The starting design was an 80-residue helical minibinder set against the Veg protein from Bacillota. All the structures and binding outcomes described here were computed rather than measured.

Target sequence: MKRSEALTAIRNEVEEIIGKKVQLKADKGRKRIVTREGYIESTFPNLFTVRVTNDFDENLTVSYTYSDVLTSTVQIKVVS

Starting design: DQELKEQLAAVVLSIANLAKMVGGLPADEVMKVYEDFKSGKLSPKEVLAYFRKNRDELEFDPEVGKDFDIVEDIVEEILQ

A model of the two together, with the target as the first chain:
């Protein structure tokens, strides 16, 4: 499967879970794993957004790329 | 392309929000860049110039540094 076809498949999977609560584990390098929890908000050609809540109950939008999902740099788990 | 510009806006907003959560630079300044880009006061090239000028201050966290590479890639695609 071509890389572009694999990235499109990941985008389609993310589109199917818009509005669902997810856990994202991002490998930041140097053995740092950042875990965030939020709701899939929007998709774009190369990235999607997640609405996360900080410690002050503020909703903040952060983005992740489909390439990072493909390489497992970001791992998504639906938690509902 | 409007779709690429929306994608750029999403990444800049993500950087502003990450800066707010990790405390490594003035999140208000990056949020202003986001707002000025969305309103048309800044071009994609001017957005990139801001991030290049401030790269050292903004790369204190690996998650933020990765978003810089994405900003560069998107702006280069817009300008091509």
């Amino acid at each position: 499967m071509k890389r572009s076809e694999a990235l499109t498949a990941i985008r389609n999977e993310v589109e199917e879970i818009i509005g669902k609560k997810v856990q994202l584990k991002a490998d930041k390098g140097r053995k740092r794993i950042v875990t965030r929890e939020g709701y899939i908000e929007s998709t774009f050609p190369n990235l999607f957004t997640v609405r996360v809540t900080n410690d002050f109950d503020e909703n903040l939008t952060v983005s992740y790329t489909y390439s990072d999902v493909l390489t497992s740099t970001v791992q998504i788990k639906v938690v509902s | 392309d409007q779709e690429l510009k929306e994608q750029l806006a999403a990444v800049v907003l993500s950087i502003a929000n990450l800066a707010k959560m990790v405390g490594g630079l003035p999140a208000d300044e990056v949020m202003k860049v986001y707002e000025d880009f969305k309103s048309g006061k800044l071009s994609p090239k001017e957005v990139l110039a801001y991030f290049r000028k401030n790269r050292d201050e903004l790369e204190f966290d690996p998650e933020v540094g990765k978003d810089f590479d994405i900003v560069e890639d998107i702006v280069e695609e817009i300008l091509q």

Helix 1 of the binder supplied most of the interface. Its E3, E6, Q7 and A10 gathered around the target loop F44, P45 and N46, while L13, S14, N17, L18, K20 and M21 followed the target strand from E58 to S63. From helix 4, E63 formed salt bridges with target K28 and R36, K66 paired with target D68, and I70 rested on target T65. Each trial made one or two swaps in the parent, the best design up to that point.

The first trial, Q7S, was predicted to impair binding severely. Glutamine had lain against target F44, P45, N46 and L47 and hydrogen-bonded to the N46 backbone. Serine is also polar, but it was apparently too short, losing the bond and only grazing the loop.

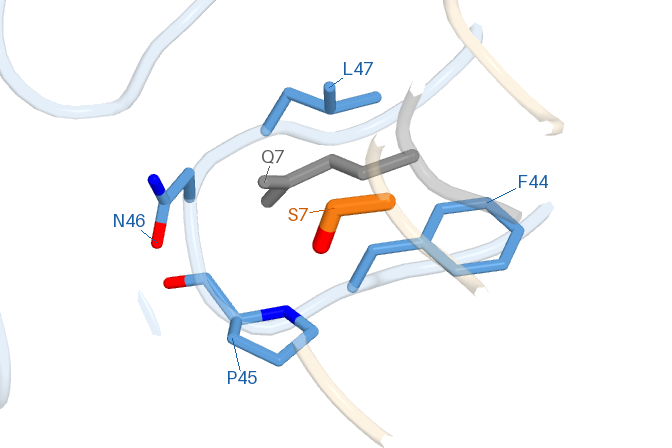
Q7S beside target F44, P45, N46 and L47, with the old side chain in gray, the new one in orange and target residues in blue. Here and below, any dashes link polar atoms that lie close in one sampled model; the text goes by what most predictions agree on, which may be fewer bonds.

E6A came out about level with the parent and was not kept. Alanine leaned on target F44 as glutamate had, which suggests that the carboxylate added little beside this aromatic ring.

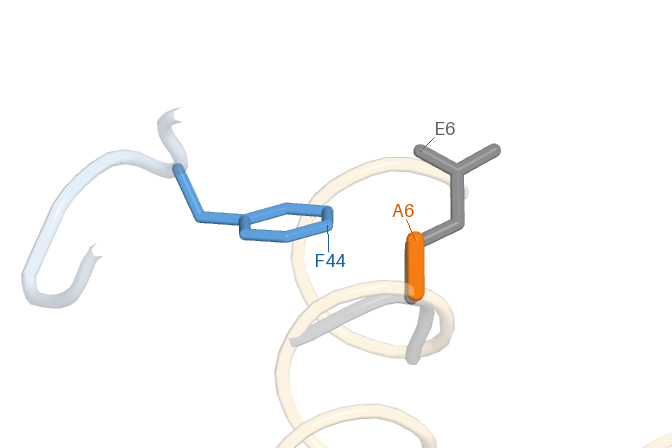
E6A beside target F44.

Together, L18Y and E63T came out behind in the prediction. Leucine had made a hydrophobic contact with target V62, whereas the larger tyrosine merely brushed K28 and R32. Threonine traded the salt bridges to target K28 and R36 for a hydrogen bond to the K28 backbone. The trial could not separate the two effects.

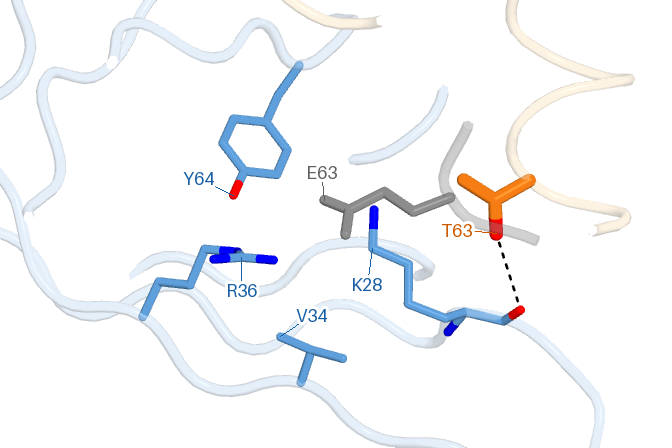
E63T with target K28, V34, R36 and Y64.

Pairing K20Q with E63K was predicted to impair binding. At position 20, a salt bridge to target E58 became a hydrogen bond. The binder's new K63 left target K28 and R36 for Y64 and the S63 backbone. Lost charge pairing and repulsion from that basic patch were both plausible causes.

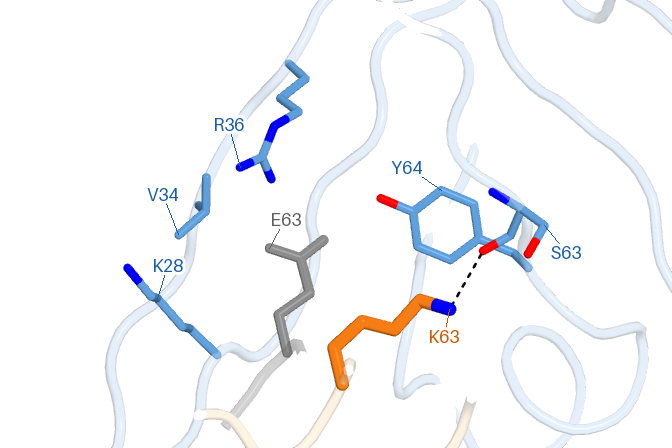
E63K with target K28, V34, R36, S63 and Y64.

Q7W with P62F fell far behind the parent, and the model could not place the binder reliably. Tryptophan may have been too bulky for glutamine's place against the target loop. P62, in helix 4, had only skimmed target K28 and R32, though replacing a proline can also alter the local backbone.

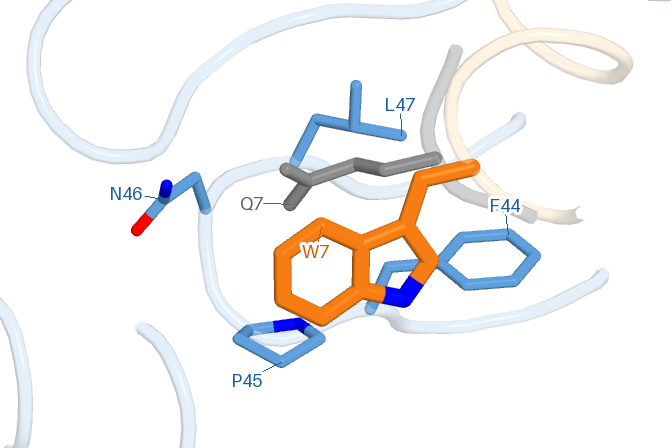
Q7W with target F44, P45, N46 and L47.

The combination of Q7L and N17F was predicted to impair binding greatly, and it too left the binder's placement uncertain. Q7 and N17 had hydrogen-bonded to the target backbone at N46 and T61, respectively. Neither hydrophobic side chain can make such a bond, so the binder probably lost anchoring in both places.

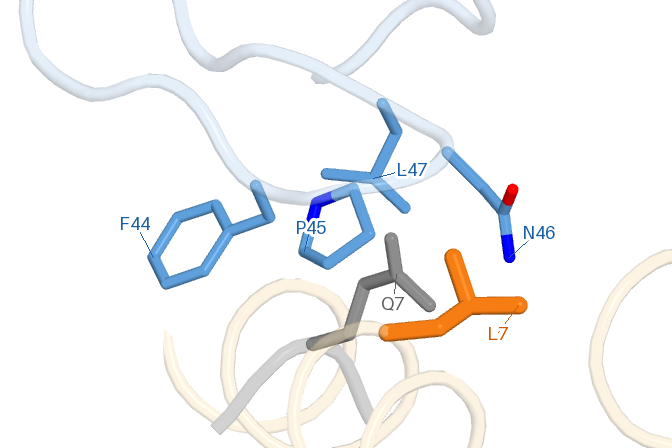
Q7L with target F44, P45, N46 and L47.

On its own, E63V left predicted binding essentially unchanged, and the parent stayed. Valine remained against target K28 without the salt bridges, and binder V11 picked up a contact with target L47. Those bridges therefore seemed dispensable, and their loss alone was unlikely to explain the earlier pairs containing E63T or E63K.

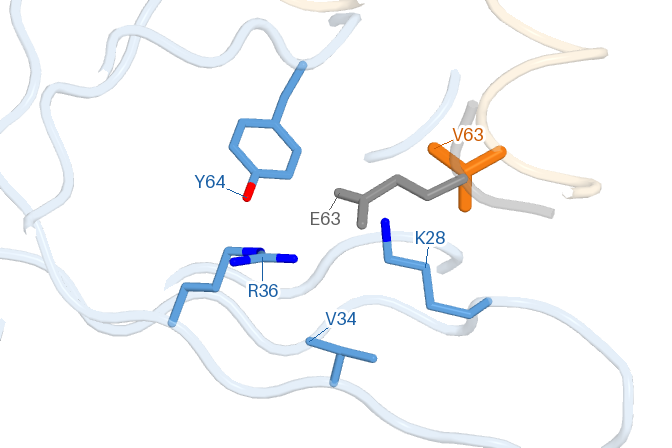
E63V with target K28, V34, R36 and Y64.

E57I, in helix 3, made no appreciable difference to the prediction and was set aside. Neither side chain engaged the target steadily, and a new contact between binder M21 and target N54 brought no evident benefit.

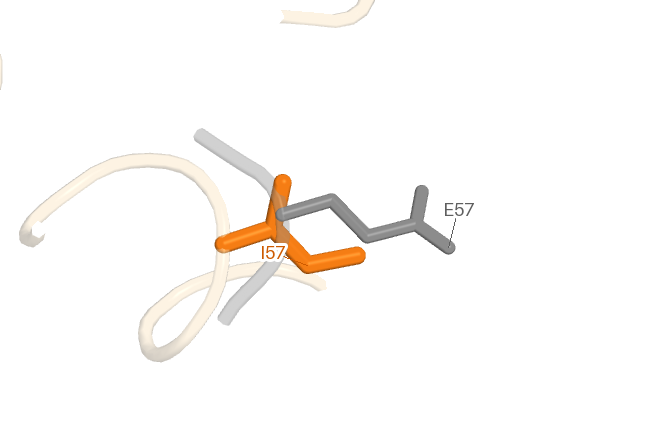
E57I, with no target residue close enough to be drawn.

With S14F and E77T, the design came out far behind, with no dependable bound arrangement. The small S14 had fitted against target V62 and S63, hydrogen-bonding to both the backbone and side chain of S63. A phenyl ring cannot make those bonds and would probably crowd the strand. E77 in helix 4 had scarcely reached target N46, making its swap the less likely cause.

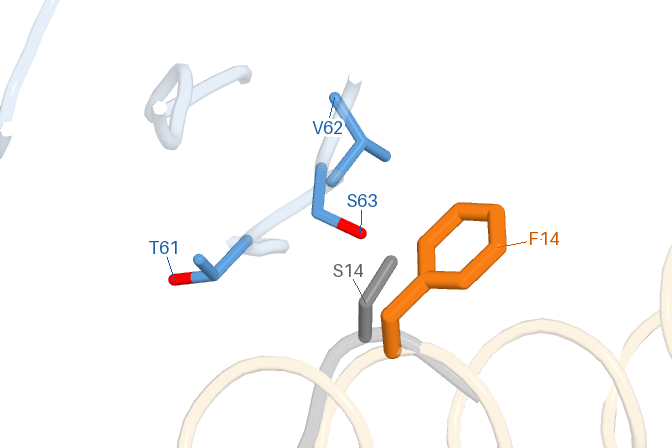
S14F with target T61, V62 and S63.

Next, M21A was predicted to impair binding. Methionine had covered the hydrophobic target residues V52 and L60, while alanine made no lasting contact. Binder L18 also lost its hold on target V62, so the long side chain may have helped seat this end of helix 1.

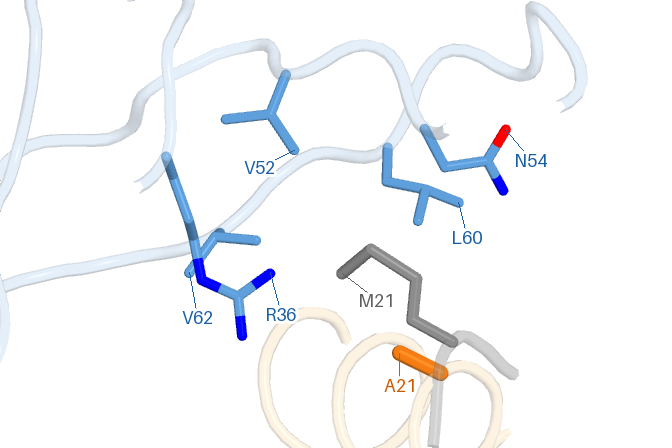
M21A with target R36, V52, N54, L60 and V62.

Q7M plus E63D trailed the parent by a wide margin in the prediction. Methionine still lay along target F44, P45 and N46, but without the backbone hydrogen bond or the L47 contact. Aspartate kept the bridge to target K28 and lost the one to R36, and binder L18 came away from target V62. Since position 63 had tolerated valine, Q7M was the stronger suspect.

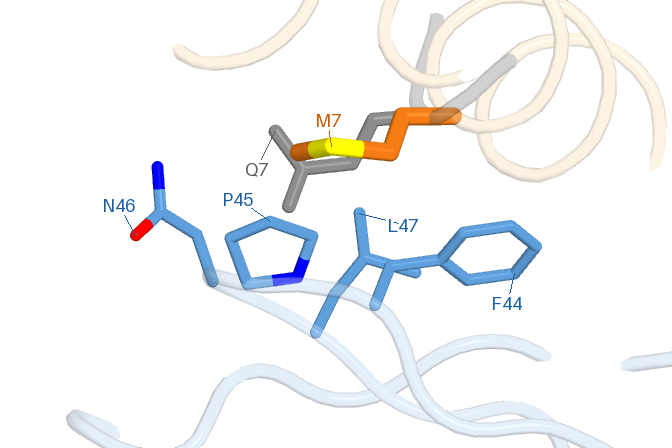
Q7M with target F44, P45, N46 and L47.

The single swap S14T came out behind in the prediction. Threonine preserved the hydrogen bonds to target S63 but no longer nestled against that residue, and binder L18 lost contact with target V62. The extra methyl group may have disturbed a close fit between helix and strand.

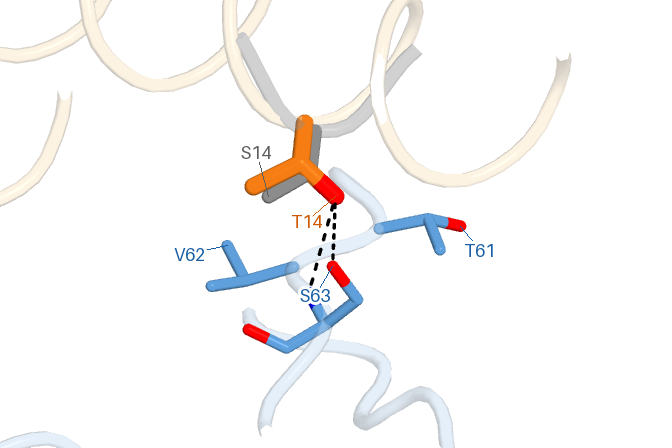
S14T with target T61, V62 and S63.

D67R, in helix 4, was predicted to improve binding, and this variant became the parent. Aspartate had made no regular contact, whereas arginine hydrogen-bonded to the backbone of target S63, presumably because it is longer and can donate to a carbonyl. Elsewhere, binder D61 replaced E63 as the salt-bridge partner of target K28, and binder M21 reached target N54.

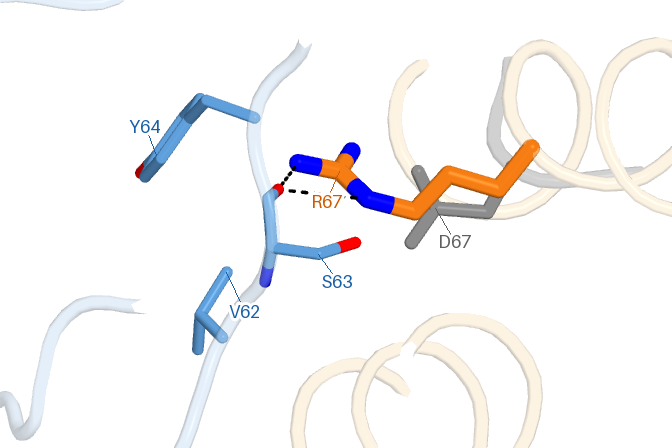
D67R with target V62, S63 and Y64.

D1S and F68V together came out ahead in the prediction, and both were carried forward. Neither position, one at the N terminus and the other in helix 4, touched the target consistently before or after. Binder E6 picked up contact with target F44, while M21 lost contact with target V52. These shifts did not explain the gain.

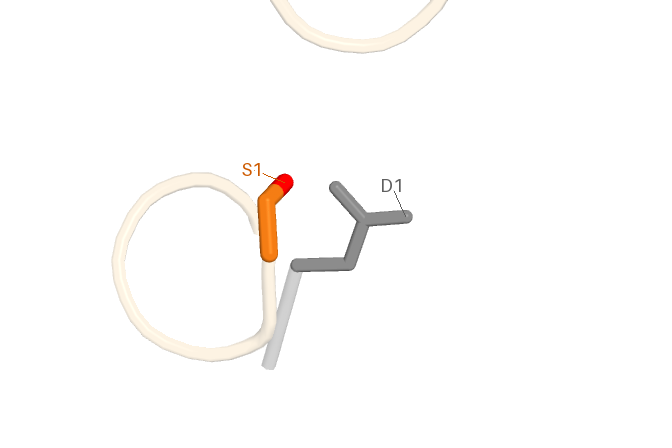
D1S, with no target residue close enough to be drawn.

A10I combined with L13E was predicted to impair binding sharply. Isoleucine added target L47 to alanine's contact with F44, and binder Q7 gained a hydrogen bond to target N46, but glutamate all but lost leucine's contact with target T61. A charge at position 13, crowding at position 10, or both may have outweighed the added contacts.

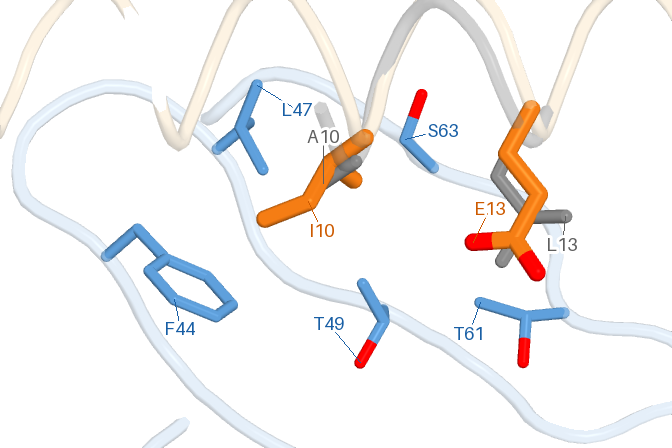
A10I and L13E with target F44, L47, T49, T61 and S63.

Q7E with S14T finished roughly even with the parent and was not adopted. Glutamate, nearly glutamine's shape, lay along the target loop, kept the N46 backbone bond and added one to the N46 side chain. Threonine again kept its bonds to target S63. Because S14T alone had come out behind, either E7 offset its cost or the newer parent tolerated it better.

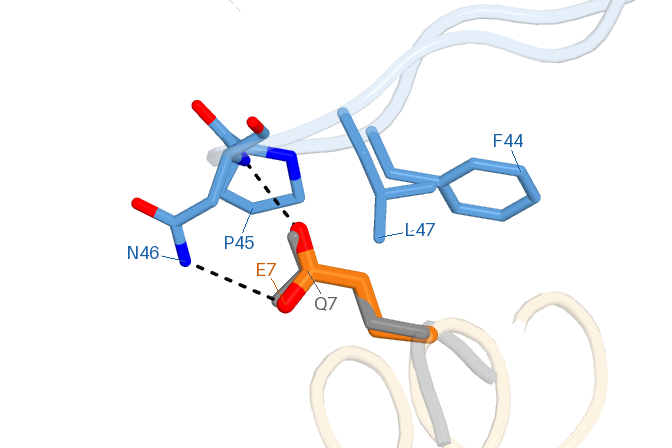
Q7E with target F44, P45, N46 and L47.

F60K and I74T were jointly predicted to improve binding, and both were kept. Position 60 in helix 3 had no stable target contact either way, and threonine in helix 4 gave up isoleucine's faint touch on target L47. The gains appeared in helix 1, where E3 formed a salt bridge with target R11, L4 met target P45, and Q7 bonded to the side chain of target N46. The swaps may have subtly reseated the binder, though neither could be credited alone.

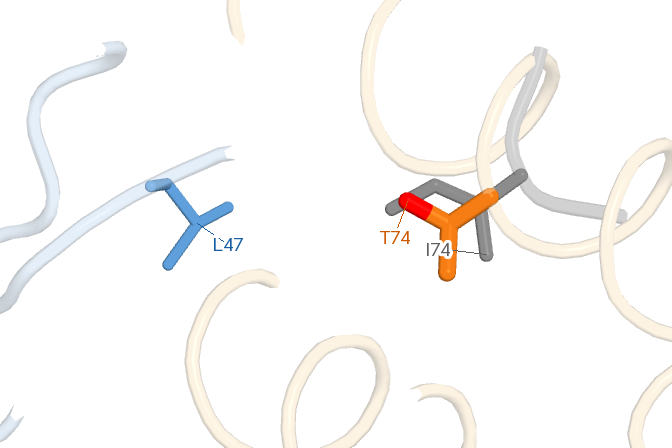
I74T with target L47.

This last variant was the best overall. Carrying D1S, F60K, D67R, F68V and I74T, it came out far ahead of the starting design, with a confidently predicted interface.

Final design: SQELKEQLAAVVLSIANLAKMVGGLPADEVMKVYEDFKSGKLSPKEVLAYFRKNRDELEKDPEVGKRVDIVEDTVEEILQ

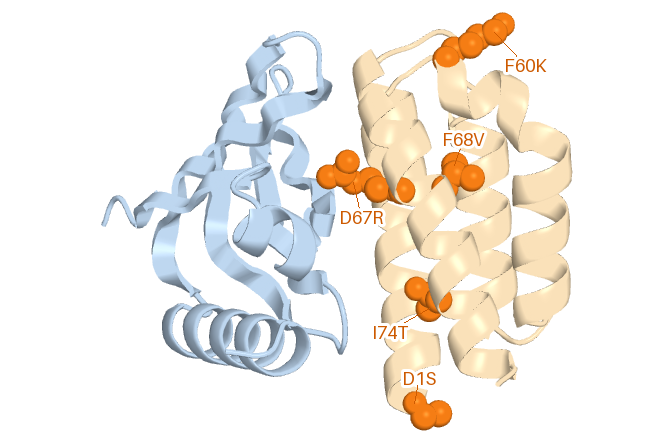
The whole final complex, with the target in pale blue, the binder in pale orange and the side chains that differ from the start as orange spheres.

Against this target, the predictions favored a binder helix that combined backbone hydrogen bonds with close hydrophobic packing. Position 7 called for a polar side chain long enough to reach target N46, namely glutamine or possibly glutamate. Position 14 did best with a small serine against target S63, and position 21 with a long hydrophobic residue over target L60. From helix 4, arginine at 67 added a further bond to the target backbone. A10, L13, N17, L18 and K20 seemed worth keeping, although each was changed only as part of a pair.

Binder positions 6, 57 and 63 each tolerated a nonpolar swap, and paired swaps that included smaller or more polar residues at 60, 68 and 74 helped for less clear reasons. The predictions disfavored short or hydrophobic residues at 7, bulk at 14 and trimming at 21, and, more tentatively, a larger residue at 10 together with a charge at 13.